# Shaping a nanobody against a lysozyme-like domain

A tryptophan, with its broad indole ring and an accessible stretch of backbone beside it, marked the site studied here. It belonged to the target, a resuscitation-promoting factor core lysozyme-like domain-containing protein from Bdelloidea.

Target sequence: MSVDKFLSAIRSKESSNNYKAQNSHSSASGAYQFIDKTWKNLGGSTTHAKDASVDEQDRIAKQWATHLLKKYKDGYHKAARAWNQGEPMTEKDENAGKEYADDVIQRMNTFK

Starting nanobody sequence: EVQLVESGGGVVQPGRSLRLSCAASGFILGRNDMHWVRQAPGKGLEWIGYIDPDGNTEYNPSLKSLVTISRDDSTNTLYLQMNSLRAEDTAIYYCAKEAIVGPRVPKEHYFDYWGKGTLVTVSS

The two are predicted to dock like this:
Amino acid sequence: MSVDKFLSAIRSKESSNNYKAQNSHSSASGAYQFIDKTWKNLGGSTTHAKDASVDEQDRIAKQWATHLLKKYKDGYHKAARAWNQGEPMTEKDENAGKEYADDVIQRMNTFK
Amino acid sequence: EVQLVESGGGVVQPGRSLRLSCAASGFILGRNDMHWVRQAPGKGLEWIGYIDPDGNTEYNPSLKSLVTISRDDSTNTLYLQMNSLRAEDTAIYYCAKEAIVGPRVPKEHYFDYWGKGTLVTVSS
């Protein structure tokens, strides 16, 4: 339930819900903008996230979101910071990813 | 529960070869960057090399001609083949799992799980 609102906020922010999106400056692709290396590490079946089905992109994203929310004890703001900046930077610098996370939380409140 | 268990260490004569194993459980080894690291007595950690999900390997340049990393996905096991062993190769050998740190962040060499190590003693 709450994970699904978090994922909806992330994909609206990352790609405007475009499961075929391609970042022009990195390998990030698909609705959640996974880079190719992370996509493969999480068990993606394709080279690029955008080349996978909607269901696969959602499943891999939920897998990662579930990990972050468990780690941060359902702290959605901190999980969003980690989505954007990675776990080490999020834990080291309280301001890393703050604006990104503020926007994610606002989007989650919109989806009610 | 993530576990990494190294085996295959022991006493070997100089010039011989040895293959170390790292049995992984609680995660899919072939989806992760997996590393070998060693620590000689009284020394710091020395990185040996890694294997990525595609099977690409990179090695410490000083060890490249002496070591080979491989894995068997069907048994979820990582291997380190060491050849032409020397006294300076005496060390505790660890396997380590590289952490996945974010969807858009390039992977850093941040290790979240280590094995207990296996001792290799090269003795003439």

All the structures and binding outcomes below came from a model, and none was measured. Residues are numbered sequentially along each chain, not by an antibody scheme. Each variant was built on the running best and compared with it.

## CDR3 beside the target's tryptophans

The first replacement, I100Y in the nanobody's CDR3, was predicted to weaken binding. The isoleucine had rested against target N41, L42 and W64, whereas the tyrosine variant could not be placed reliably. A larger, rigid ring may have suited that spot poorly, and the starting design remained the running best.

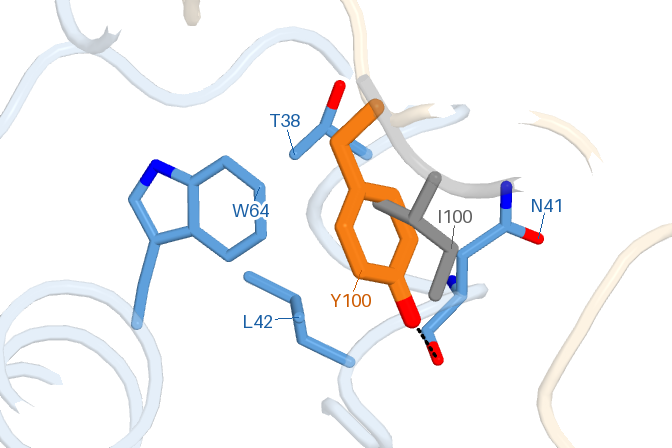
Binder I100Y near target T38, N41, L42 and W64, with the old side chain gray, the new one orange and target residues blue. Throughout, dashed lines are the polar contacts of just the one model drawn; the text counts only contacts that most of the models share.

P103L was predicted to boost binding greatly and became the running best. Proline had touched target F34, W64 and W83 and made a backbone hydrogen bond with I35. Leucine lay against F34, W83 and N84, pairing its backbone with that of N84. Unlike proline, it has a backbone NH and a freer main chain, which may have let the loop settle differently.

Nearby, binder A99, I100 and V101 gained contacts with target P88, T38 and K37, respectively. The improvement came even though binder V101 lost its backbone bond to target E87, and binder R104 lost its salt bridge to target E14 and its contact with Q33.

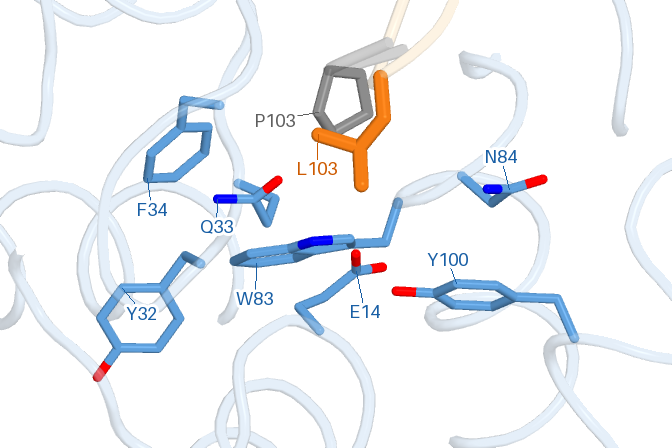
P103L among target E14, F34, W83 and N84, with the old binder laid onto the new pose.

With G102L, the nanobody was far less likely to bind, by the model. The glycine backbone had hydrogen-bonded to target T38, and no dependable pose emerged with leucine. The loop probably needed either the small size of glycine or its unusual backbone freedom, so G102 stayed.

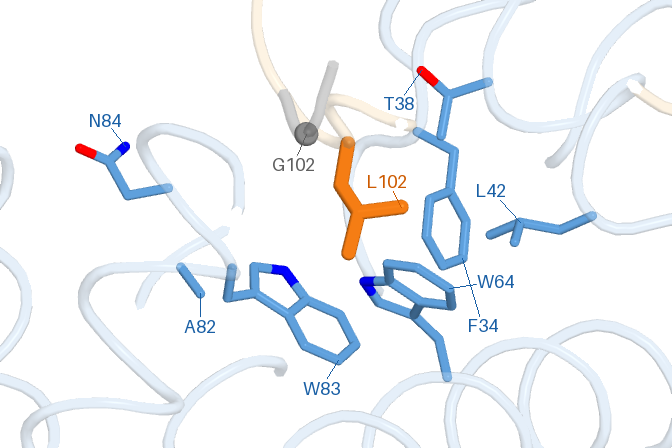
G102L with target F34, T38, W64 and W83.

L103N left predicted binding about the same. Asparagine kept the contact with target F34 and the backbone bond to N84. In place of leucine's packing against W83 and N84, it hydrogen-bonded to the backbones of target I35 and W83 and added main-chain pairing with W83. Polar bonds apparently compensated for lost packing, but the running best kept leucine.

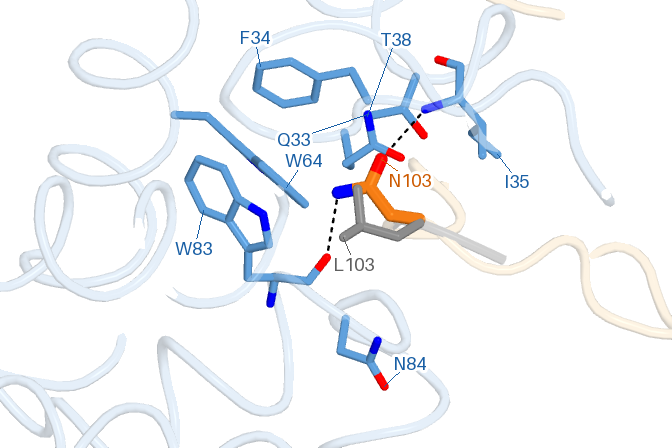
L103N with target F34, I35, W83 and N84.

## CDR1 and CDR2 along the helix bearing target K37

Together, R31H and P53Y were predicted to strengthen binding, and both were carried forward. Binder H31 preserved the backbone hydrogen bond to target N41, while trading arginine's contacts with N41 and G43 for contact with K40 and a bond to its backbone. Binder Y53 spread across target D36, K37 and K40, where proline had reached only K40.

Binder I100 also gained contact with target L42, while binder D54 lost its salt bridge to target K40. Rings lying along the hydrocarbon stems of lysines could explain the gain, although neither replacement could be credited alone.

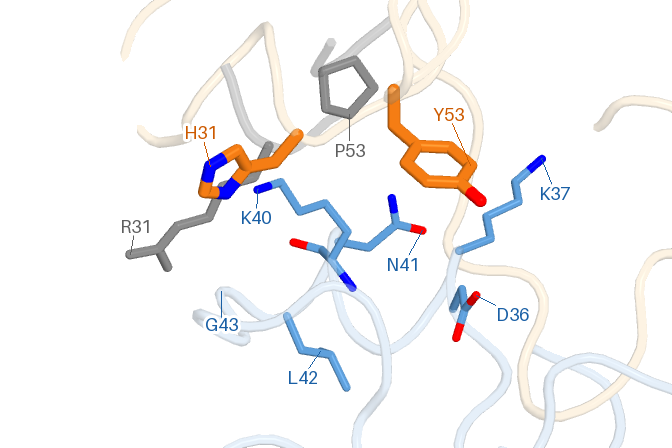
R31H and P53Y beside target D36, K37, K40 and N41.

D33S made little difference to predicted binding and was not kept. The aspartate's salt bridge with target K37 became a hydrogen bond from serine, and binder D52 formed its own salt bridge with that lysine. The neighboring acid may have covered the loss.

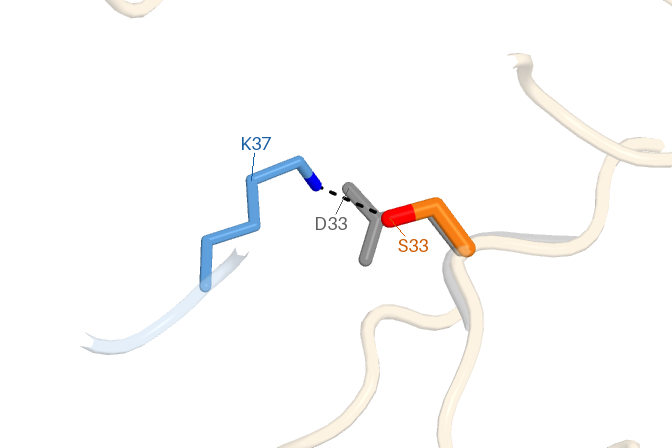
D33S beside target K37.

N32F made the nanobody more likely to bind, by the model, and joined the running best. Asparagine had only grazed target N41, whereas phenylalanine settled against it. The broader surface of the ring plausibly improved the fit, even though binder Y53 lost contact with target D36.

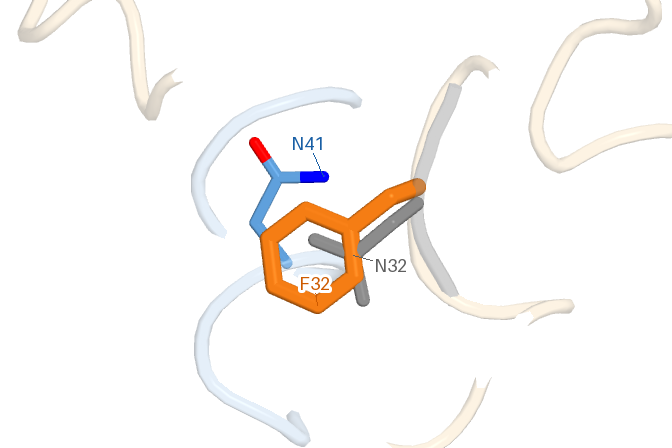
N32F beside target N41.

## Across the aromatic patch and the neighboring helix

Combining I100S with L103Y was predicted to diminish binding sharply. Binder I100 had contacted target T38, N41, L42 and W64, but serine reached only W64. In the running best, binder L103 now touched target E14, F34, W83 and N84, with backbone bonds to W83 and N84. Tyrosine touched E14, Q33 and N84 and lacked those bonds.

Binder A99 and Y110 also parted from target P88 and M89, and new hydrogen bonds from binder H31 and V101 did not rescue the variant. Either replacement could have spoiled the fit, and both were dropped.

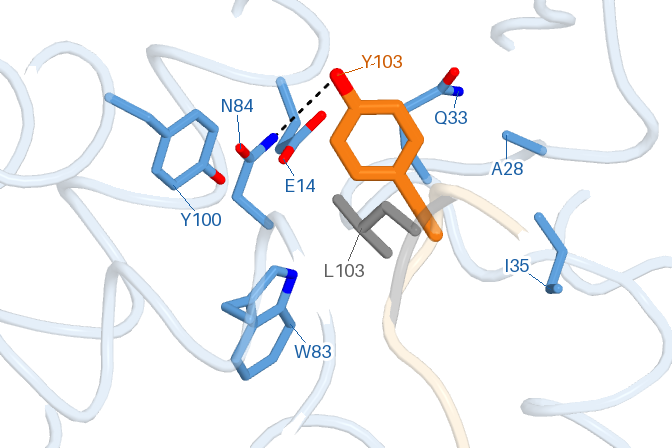
L103Y among target E14, Q33, W83 and N84.

Predicted binding held steady with H31W. Tryptophan kept histidine's contact with target K40 and the backbone bond to N41, and it added packing against N41 and G43. The extra contact brought no clear benefit, so histidine stayed.

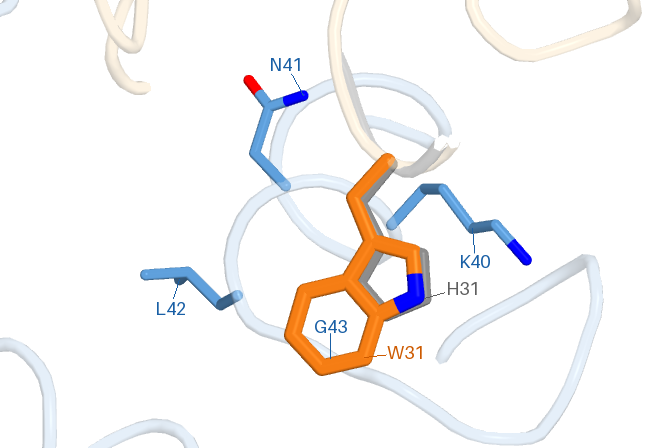
H31W with target K40, N41, L42 and G43.

The pair Y53S and G102V was predicted to weaken binding severely and was set aside. Binder Y53 had lain along target K37 and K40, and binder G102 had bonded to target T38, but the variant had no trustworthy pose. The earlier G102L result cast suspicion on valine, though removing the tyrosine ring may also have mattered.

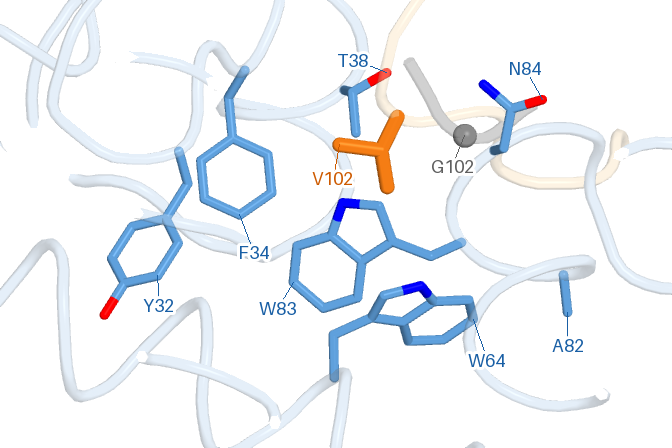
G102V among target F34, T38, W64 and W83.

D33G was predicted to leave binding essentially unchanged and was not adopted. Glycine scarcely reached target K37, and binder D52 again supplied a salt bridge in place of the lost one. Together with D33S, this suggested that the side chain at 33 was dispensable while other acids could serve the lysine.

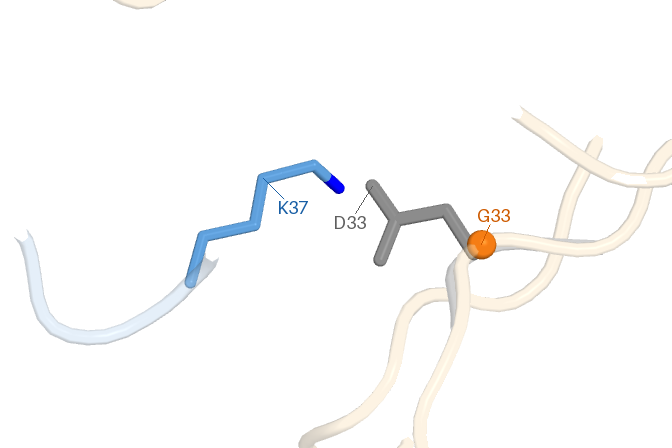
D33G beside target K37.

A variant carrying H31W and E98N was much less likely to bind, by the model, and was discarded. Binder H31 had contacted target K40 and N41, and binder E98 had formed a salt bridge with target K37. The new complex was too uncertain to interpret. Because H31W alone had been neutral, the likely cause was E98N, which removed a negative charge and shortened the side chain.

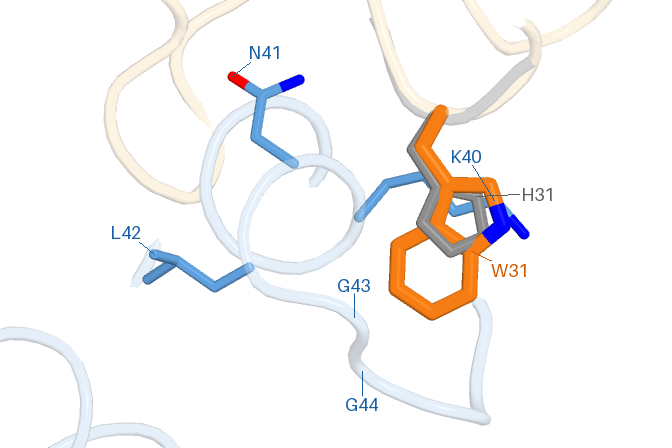
H31W near target K40, N41 and G43, with the variant laid onto the earlier design's pose.

L103I neither boosted nor diminished predicted binding appreciably. Isoleucine reproduced leucine's packing and its backbone bonds to target W83 and N84, and it also touched the target's Y100. The site seemed indifferent to this change in branching, and leucine was retained.

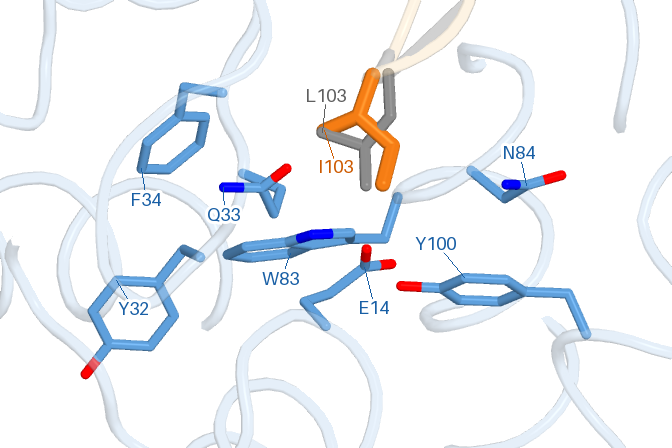
L103I among target E14, F34, W83, N84 and Y100.

G30I and F32Q, made together, were predicted to diminish binding. Binder G30 had only brushed target K40, and isoleucine found no lasting partner. Glutamine still lay against target N41 and added a hydrogen bond to its backbone. Meanwhile, binder I100 lost contact with N41 and binder Y53 regained target D36. Losing the ring at 32 was a plausible cause, given N32F, but losing glycine could also have strained CDR1. Neither replacement was kept.

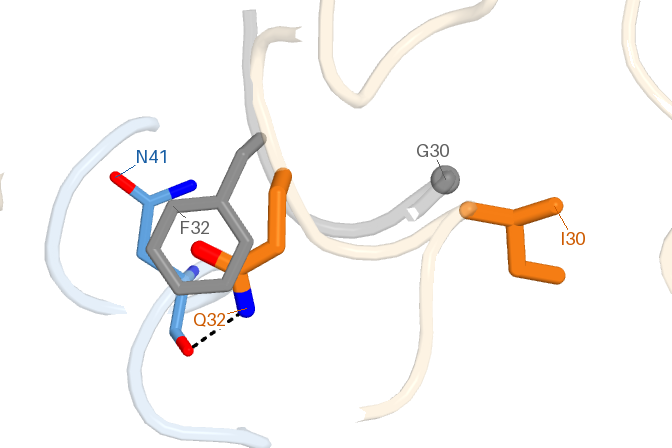
F32Q and G30I with target N41.

## The CDR3 tip near target E14 and W83

The model predicted weaker binding for L103R, so leucine stayed. Arginine formed a salt bridge with target E14 and kept the backbone bond to N84, while binder V101 gained a bond to target T38. However, leucine's packing against target F34, W83 and N84 disappeared, along with the backbone bond to W83. The charge pair apparently did not repay that loss of fit.

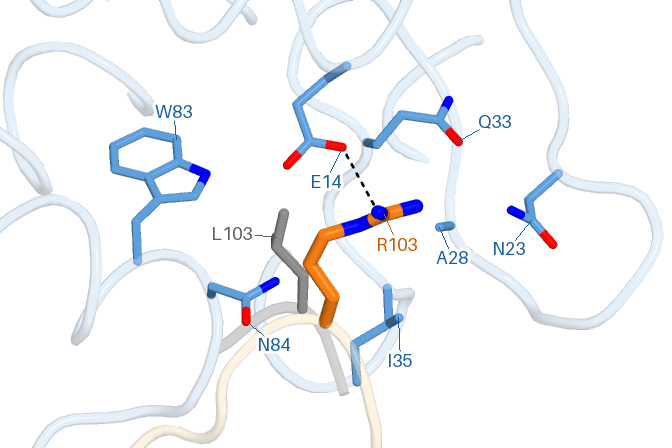
L103R with target E14, Q33, W83 and N84.

G102R with Y110M was predicted to weaken binding greatly and was not carried forward. Arginine exchanged glycine's backbone bond to target T38 for packing against E14, F34, T38 and W83, a salt bridge with E14, and hydrogen bonds to target Y100 and the backbones of Y32 and Q33. Methionine preserved binder Y110's contacts with target P88 and M89.

Binder V101 gained a bond to target T38, but binder I100 lost target L42, and binder L103 lost target F34 and its backbone bond to W83. Arginine may have made its contacts by displacing its neighbors, although Y110M was never tested alone.

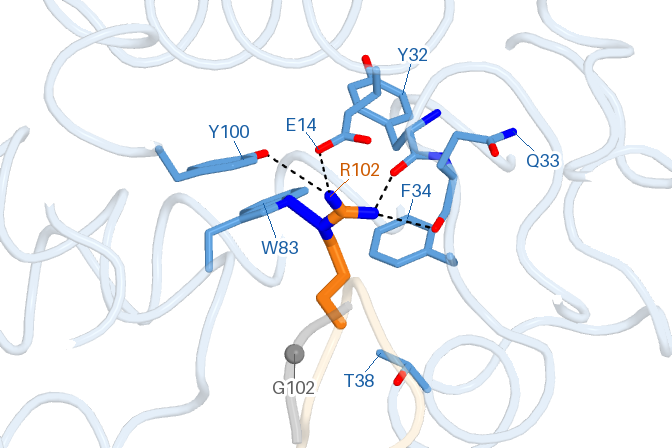
G102R among target E14, Y32, Q33, F34, T38, W83 and Y100.

Pairing G102A with Y110M left the nanobody far less likely to bind, by the model. Alanine touched target W83, the backbone bond to T38 passed to binder V101, and methionine held target P88 but not M89. Binder L103 gained contact with the target's Y100 while losing F34 and its backbone bonds to W83 and N84. Even a methyl group at 102 seemed enough to unseat the loop, though Y110M may have contributed. The running best stood.

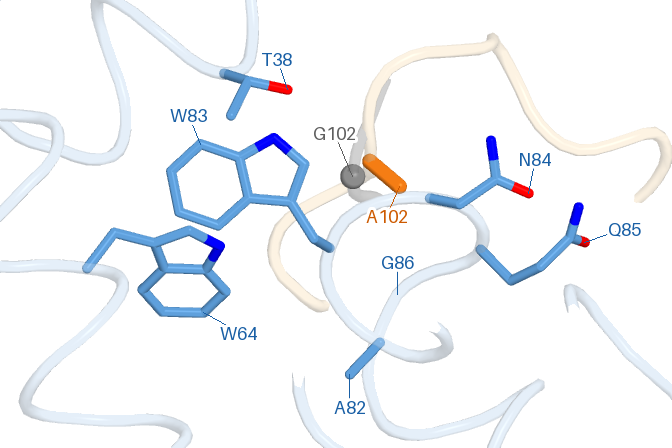
G102A among target T38, W64, W83 and N84.

## The whole interface

The overall best design carried R31H, N32F, P53Y and P103L, and it was predicted to bind far better than the start, with a confidently modelled interface.

Final sequence: EVQLVESGGGVVQPGRSLRLSCAASGFILGHFDMHWVRQAPGKGLEWIGYIDYDGNTEYNPSLKSLVTISRDDSTNTLYLQMNSLRAEDTAIYYCAKEAIVGLRVPKEHYFDYWGKGTLVTVSS

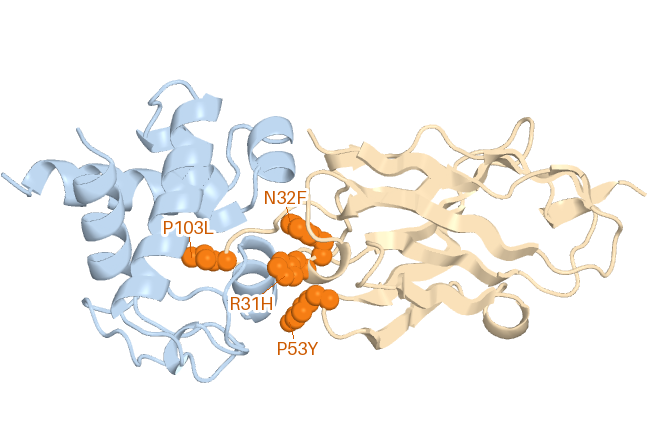
The final complex, with the target pale blue, the binder pale orange and the side chains that differ from the start as orange spheres.

The predictions favored a closely fitted CDR3, with isoleucine at binder position 100 against target L42 and W64, and glycine at 102 beside target T38. Position 103 did best with a medium-sized residue that touched target F34 and paired its backbone with W83 and N84. Leucine, isoleucine and asparagine served about equally.

Along the helix, the predictions favored phenylalanine at binder position 32 against target N41, and the combination of histidine or tryptophan at 31 with tyrosine at 53 around target K40. Binder E98 appeared important as a partner for target K37, whereas binder D33 was replaceable. Binder E108 formed a salt bridge with target K92, and binder Y110 rested on target P88 and M89, but neither contribution was isolated.

The model disfavored tyrosine at binder position 100, proline or arginine at 103, and every variant that put a side chain at 102. Extra contacts, including salt bridges to target E14, did not improve predicted binding when they cost CDR3 its fit against target F34 and W83.